Nanobody variants against a bacterial RelE/ParE family toxin

The target was a bacterial toxin of the RelE/ParE family, from a type II toxin-antitoxin system.

Target sequence: MQNVVFYKTPEGKSEIIEFLDDLQGRVETDKNARILREKMISYMKALACYGTRIGRPRVKHLEGDLWELRVLRYRVLFFCRKNGEIVLLHCFLKKSQKTPRRELAKAKRNRNDYIERFGS

Starting nanobody, numbered sequentially along the chain: EVQLVESGGGLVQPGGSLRLSCAASGFTFSTSDMGWFRQAPGQEREFVAWITGLLDLTYYSDSAKGRFTISRDNAKNTVYLQMNSLKPEDTGVYFCAKSVPSASYSEGRLSWGQGTQVTVSS

Structure prediction before any mutation:
Amino acid sequence: MQNVVFYKTPEGKSEIIEFLDDLQGRVETDKNARILREKMISYMKALACYGTRIGRPRVKHLEGDLWELRVLRYRVLFFCRKNGEIVLLHCFLKKSQKTPRRELAKAKRNRNDYIERFGS
Amino acid sequence: EVQLVESGGGLVQPGGSLRLSCAASGFTFSTSDMGWFRQAPGQEREFVAWITGLLDLTYYSDSAKGRFTISRDNAKNTVYLQMNSLKPEDTGVYFCAKSVPSASYSEGRLSWGQGTQVTVSS
């Protein structure tokens, strides 16, 4: 089983944890929020069990050590450390088939910060 | 202020069971990664079990696998360690731990409780 962690800024904030908390706040009144949160957590657990061996279409390689987890219309960008640990970096709603350069740049900034503080 | 208070330790015969509890306060419990470590006299503190916030992923040392179960109750801000089939080599002080803002229990600083003694002897 691979360790799966959420990237947190030096101040201890996680974009992805905050997103999941926002969904939790809406699960009683928004069926789509409930379904999305359940699937995101389920797919993140699968990532811990199988890593990138989950394979397409749920997991897609982007470049280098960067990968994409596909959850309904959302994407979670992550990277794989040398020790096999998986770090979840950035989450966004996909509006086209191609991952926008802006979202990839955000994930790279988060990865670089993580590596600077904790090593690759 | 972060507080971790362990309880449930004691003297038990080999093959017995204990359930340790760690009552937590002073931080957002439901999103925090937490776990248990132990220390026998003259030994370094060693990893026993870990549970992540949100995903509730669990990790165990080789010696704990199959015998111990970590769980959490977000309503009570409490982490549990159910220990079954206890052996004399499980004897030691068991510490509850919480990650400081970090990516991993192995690479970040931990906040610790004061520990609870577990003694397994005939």

All structures and outcomes described here were computed rather than measured, so they are plausible predictions that remain untested.

1. The first trial changed T to F at position 31, in CDR1, and the modelled interface deteriorated. The binder's T31 had rested against I17, on a target helix. With phenylalanine there, the nanobody could not be placed reliably, so no new contacts could be read. The ring may have been too large for a spot that accommodated threonine. The starting design remained the best so far.

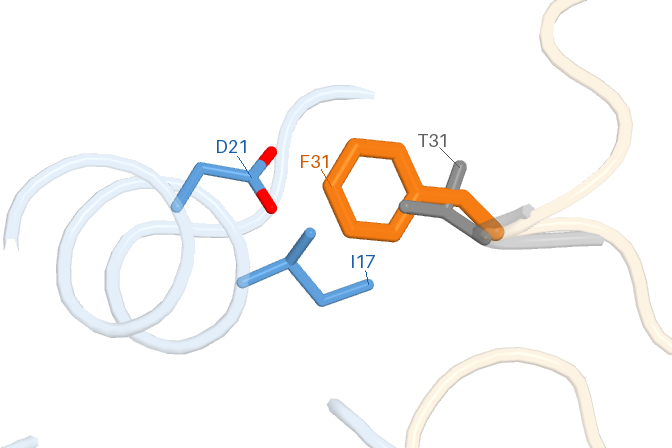
T to F at position 31, overlaid on the earlier pose near target I17 and D21, with the old side chain gray, the new one orange and target residues blue. Only one of the repeated predictions is pictured each time, with dashes for its possible hydrogen bonds; the text follows the consensus of the predictions, so the two can differ.

2. Mutating P to G at position 101, in CDR3, improved the modelled interface. Proline had lain against target G12, whereas glycine only grazed target K8. Elsewhere, binder S102 gained contact with target Y7, and binder Y59 lost a hydrogen bond to target N3. Proline restricts the backbone and glycine frees it, so the benefit probably came from letting the loop settle differently. The mutation was carried forward.

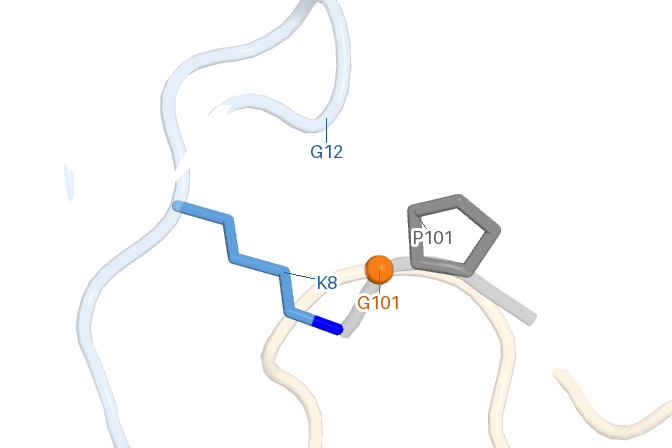
P to G at position 101, with target K8 and G12.

3. With L to Y at position 55, in CDR2, the modelled interface deteriorated sharply. Leucine had occupied a hydrophobic patch formed by the target's strand residues V4 and F6 and helix residues I41 and M44. The tyrosine variant had no dependable placement, which suggested that a long, rigid ring with a polar tip fitted poorly between strand and helix. Leucine stayed.

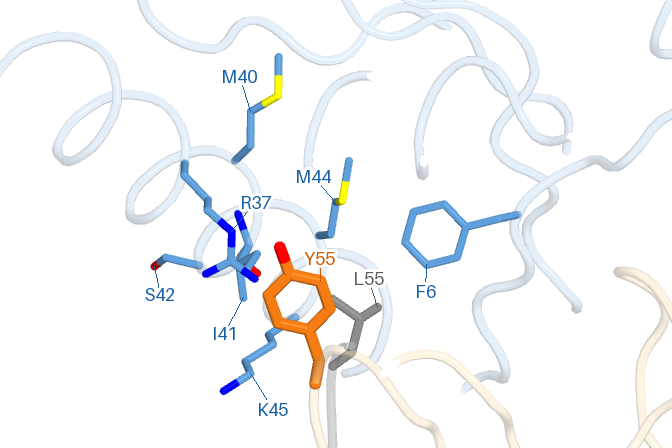
L to Y at position 55, overlaid on the earlier pose among target F6, I41, M44 and K45.

4. Changing S to R at position 104, in CDR3, left the modelled interface essentially unchanged. Serine had formed a hydrogen bond with target E85. Arginine leaned against the same glutamate without forming a salt bridge, a reminder that neighbouring opposite charges do not necessarily pair. The mutation was not kept.

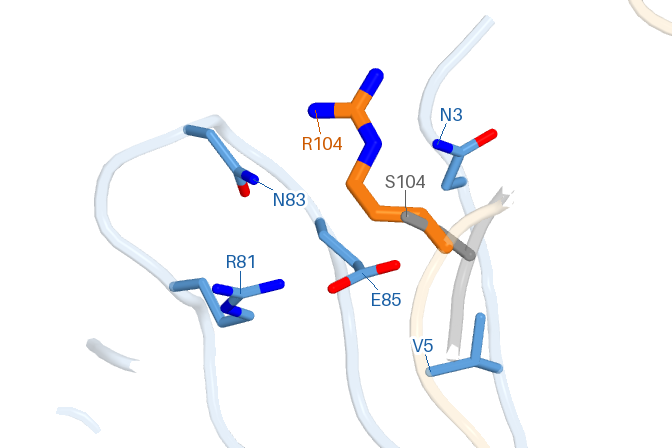
S to R at position 104, with target R81, N83 and E85.

5. The modelled interface improved with L to I at position 54, in CDR2. Leucine had touched target F6, I17 and L20. Isoleucine retained F6 and I17 but gave up L20, and binder S102 lost its contact with target Y7. These losses did not explain the gain, although isoleucine, which branches closer to the backbone, may have suited the local shape better. This variant became the best design so far.

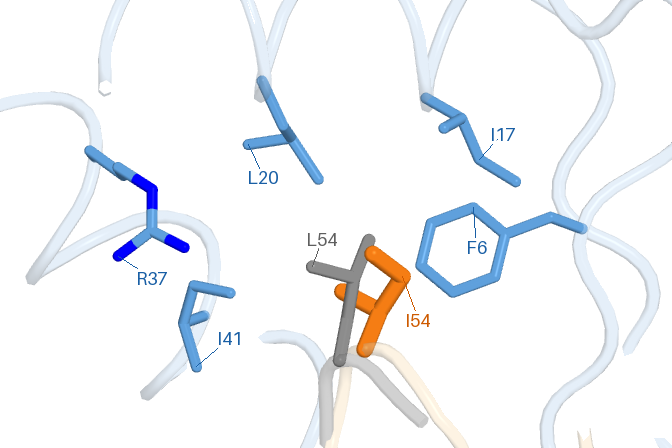
L to I at position 54, with target F6, I17 and L20.

6. A to G at position 103, in CDR3, made no appreciable difference to the modelled interface. Alanine's methyl group had sat against F118 on a target helix. Glycine instead made a hydrogen bond from its backbone to target N3, while binder S102 lost one to the backbone of target F6. The gain and losses may have roughly cancelled, and alanine was retained.

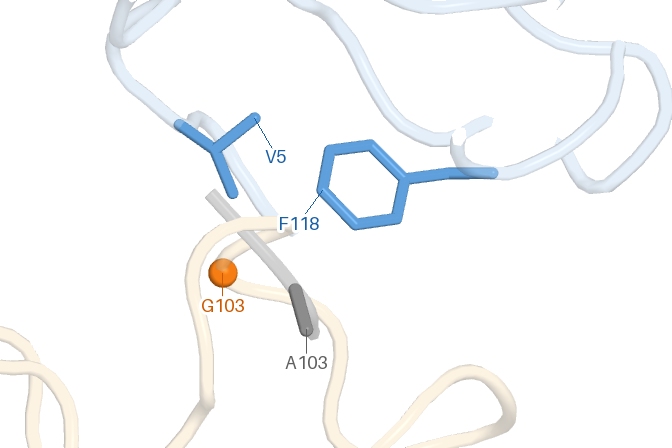
A to G at position 103, with target V5 and F118.

7. After L to W at position 55, the modelled interface deteriorated greatly. Tryptophan still reached target V4, F6 and M44, and even formed a hydrogen bond to the V4 backbone, but it exchanged I41 for K45 and the nanobody adopted a different pose. As with tyrosine, the likely difficulty was a ring too large to sit where leucine had. The variant was dropped.

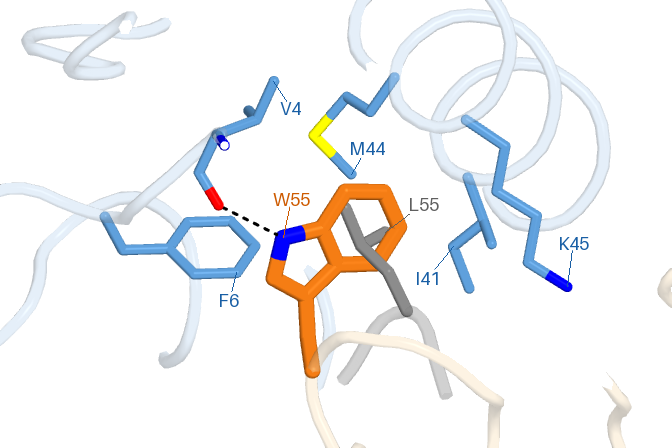
L to W at position 55, with target V4, F6, I41, M44 and K45.

8. The mutation Y to S at position 59, in CDR2, caused the modelled interface to deteriorate. Tyrosine had stretched along the target's N-terminal M1, Q2 and N3 and made a hydrogen bond to the Q2 backbone. Serine made no lasting contact with the target. Both side chains carry a hydroxyl, but serine presumably lacked the reach and broad surface that the ring supplied. Tyrosine stayed.

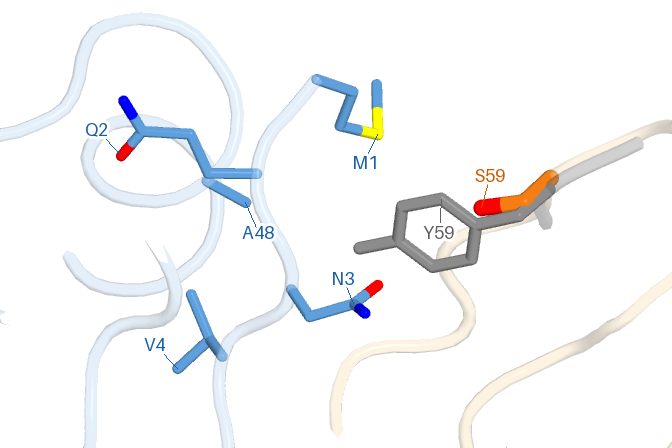
Y to S at position 59, with target M1, Q2 and N3.

9. This trial changed L to F at position 57, in CDR2, and the modelled interface deteriorated markedly. Leucine had lain against K45 on a target helix, and phenylalanine reached both K45 and A48. Binder I54 also gained contact with target I41. However, binder Y59 lost its packing against target Q2 and N3 and its hydrogen bond to the Q2 backbone, gaining one to N3 instead. The larger side chain may have cost more by disturbing this neighbour than it added locally, and it was not kept.

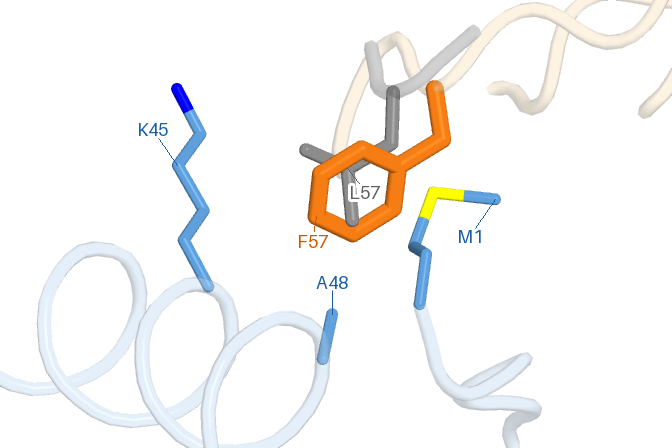
L to F at position 57, with target M1, K45 and A48.

10. Two mutations came together, I to V at position 54 and L to I at position 55, and the modelled interface deteriorated severely. The nanobody sat differently, with V54 touching target K45 in place of F6 and I17. Binder I55 held on to target V4 and M44 but lost F6 and I41. Both positions remained hydrophobic, so shape seemed to matter as well, though neither mutation could be blamed alone. Both were discarded.

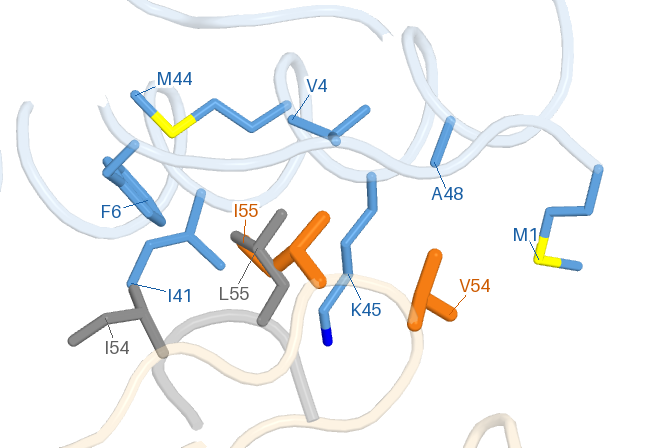
I to V at position 54 and L to I at position 55, with target V4, F6, I41, M44 and K45.

11. Combining L to D at position 57 with Y to R at position 59 made the modelled interface deteriorate substantially. Aspartate touched target M1 instead of K45. Arginine formed hydrogen bonds to target N3 and the backbones of M1 and Q2, but of tyrosine's packing partners it kept only N3. Farther away, binder S102 gained target Y7 and K8, while binder L55 lost target I41 and binder R109 lost target F118. The new polar contacts apparently could not compensate for the lost packing. The separate effects of the mutations were unresolved, and neither was retained.

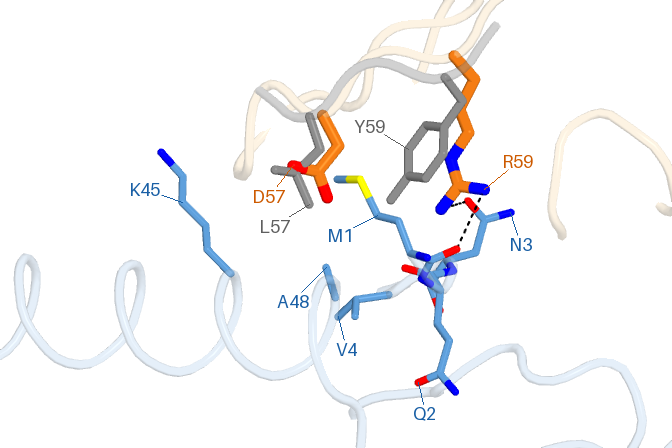
L to D at position 57 and Y to R at position 59, with target M1, Q2, N3 and K45.

12. When L to F at position 55 was paired with S to F at position 102, in CDR3, the modelled interface deteriorated steeply. In an altered pose, binder F55 exchanged target I41 for K45, just as tryptophan had. Binder S102 had nestled against target Y114 and F118, with hydrogen bonds to the backbones of target F6 and K8 and from its own backbone to Y114. Its replacement lay elsewhere, against target K45 and C49. Either ring, or both, could have displaced the nanobody, and the best design so far stood.

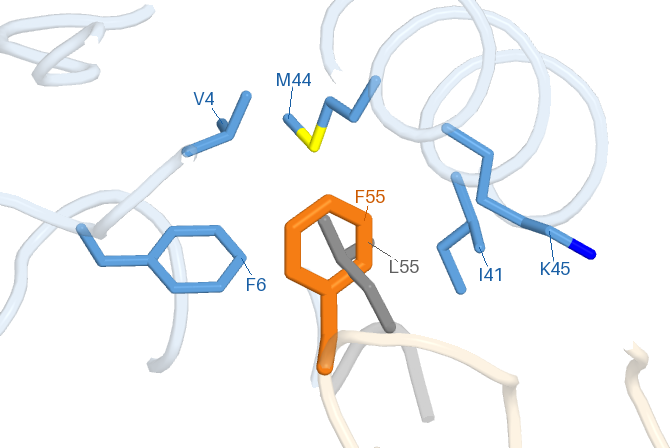
L to F at position 55, with target V4, F6, I41, M44 and K45.

13. With S to G at position 102 and S to R at position 106, both in CDR3, the modelled interface improved. Of serine's contacts at position 102, glycine kept only the backbone hydrogen bond to target Y114. Binder S106 had merely brushed target N83 and E85, whereas arginine lay along E85, formed a salt bridge with it and made a hydrogen bond to the N83 backbone. Binder Y105 also came to rest on target N3. The charge pair was a plausible contributor, as was a more flexible loop, but the trial did not separate them. Both mutations were carried forward.

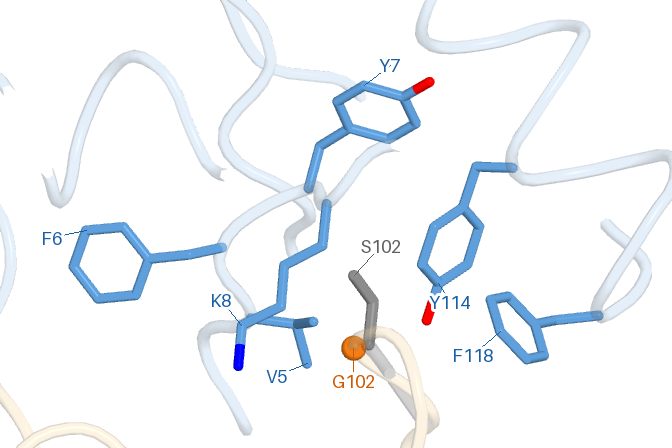
S to G at position 102, with target F6, K8, Y114 and F118.

14. L to D at position 55 was tried with V to I at position 100, in CDR3, and the modelled interface deteriorated drastically. No trustworthy pose emerged. Binder V100 had only skimmed target F118, whereas binder L55 had sat among target V4, F6, I41 and M44. Burying a charge in nonpolar surroundings is costly, which made aspartate the likelier cause, although it was not tested alone. Neither mutation was kept.

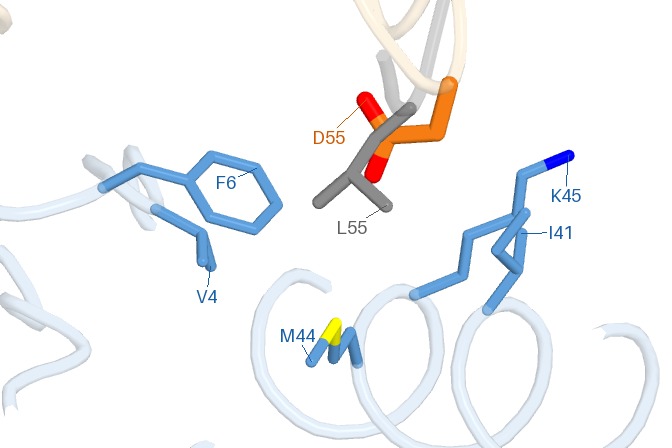
L to D at position 55, overlaid on the earlier pose among target V4, F6, I41 and M44.

15. On changing T to I at position 31, the modelled interface deteriorated. Both side chains touched target I17, so the contacts offered no explanation. Taken with the phenylalanine trial, the result suggested that this position suited a small, polar residue better than a larger hydrophobic one. Threonine remained.

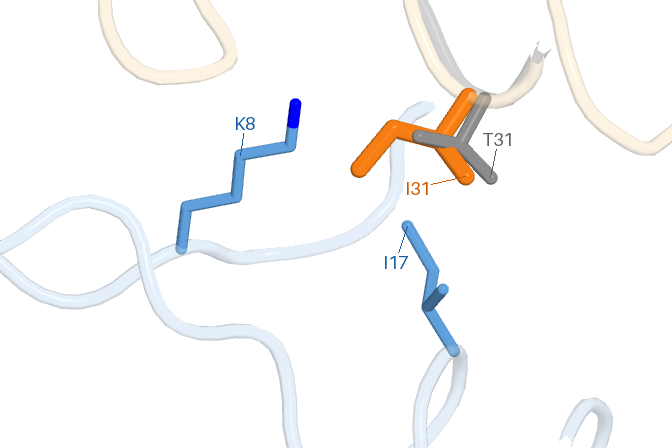
T to I at position 31, with target K8 and I17.

16. The modelled interface deteriorated with Y to H at position 105, in CDR3. Tyrosine had rested on target N3, which the smaller histidine scarcely reached. Binder G102 also lost its hydrogen bond to target Y114, and binder R106 lost its bond to the backbone of target N83. Tyrosine may therefore have helped hold the surrounding loop in position, and it was retained.

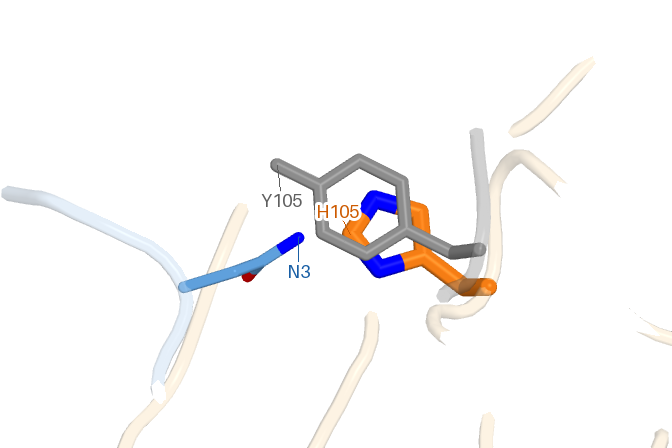
Y to H at position 105, with target N3.

17. Following G to Y at position 102, the modelled interface deteriorated sharply. Tyrosine touched target P10 and F118 and made a hydrogen bond to the P10 backbone, and binder L57 gained target A48. However, the backbone bond to target Y114 disappeared, binder Y105 left target N3, and binder R106 lost both its hydrogen bond to target N83 and its salt bridge with E85. Making room for the ring probably pulled CDR3 away from these partners. Glycine stayed.

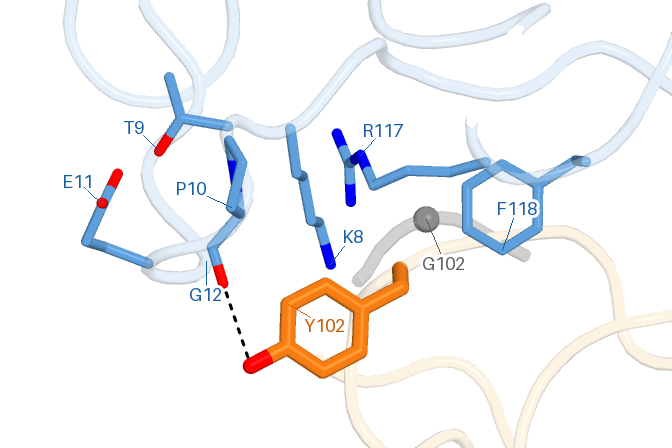
G to Y at position 102, with target K8, P10 and F118.

18. Changing E to D at position 107, in CDR3, improved the modelled interface. Aspartate preserved the salt bridge that glutamate had made with target R81 and added contact with target F118. It also lay near the like-charged target E85, and binder R106 lost its hydrogen bond to the backbone of target N83. The shorter side chain may have allowed a closer fit that outweighed those costs. The mutation was kept.

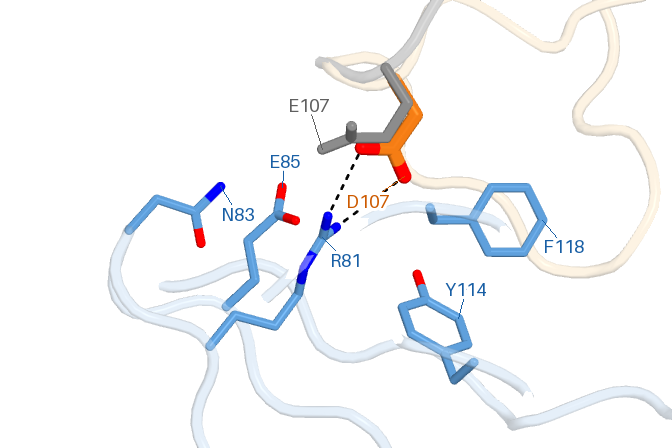
E to D at position 107, with target R81, E85 and F118.

The best design overall came from trial 18, and its modelled interface was confidently predicted and greatly improved over the start. It carried L to I at position 54, P to G at position 101, S to G at position 102, S to R at position 106 and E to D at position 107.

Final sequence: EVQLVESGGGLVQPGGSLRLSCAASGFTFSTSDMGWFRQAPGQEREFVAWITGILDLTYYSDSAKGRFTISRDNAKNTVYLQMNSLKPEDTGVYFCAKSVGGASYRDGRLSWGQGTQVTVSS

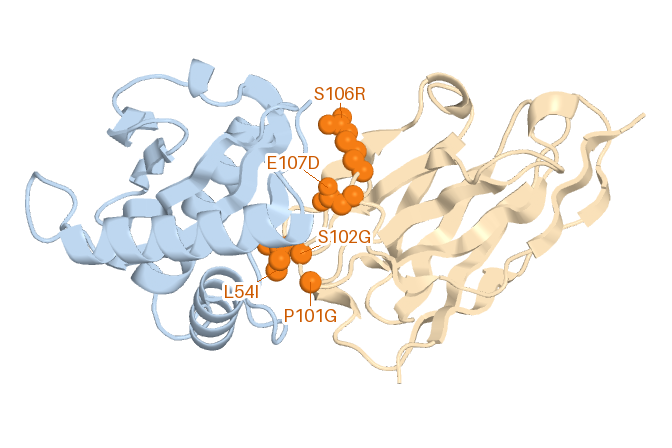
The whole final complex, with the target pale blue, the binder pale orange and side chains that differ from the start shown as orange spheres.

The predictions favored a binder whose CDR2 fitted the target's hydrophobic patch with aliphatic side chains of a particular shape: isoleucine at position 54 against target F6 and I17, and leucine at position 55 among target V4, F6, I41 and M44. Around that patch, they favored tyrosines at binder positions 59 and 105 to cover the target's N-terminus, and a small threonine at position 31 beside target I17.

In CDR3, the predictions favored glycine at position 101 and a small residue at position 102, whose backbone could bond to target Y114. They also favored complementary charges, with binder D107 facing target R81 and binder R106 facing target E85, although R106 was only introduced together with G102. Binder positions 103 and 104 each tolerated the one alternative tried.

The changes to avoid, on these predictions, were aromatic rings at binder positions 31, 55, 57 and 102, smaller replacements for Y59 and Y105, and probably any charge at position 55. Several of the poorest variants made new contacts of their own while shifting the pose or stripping contacts from their neighbours, so the predictions favored side chains that fitted without dislodging the rest of the interface.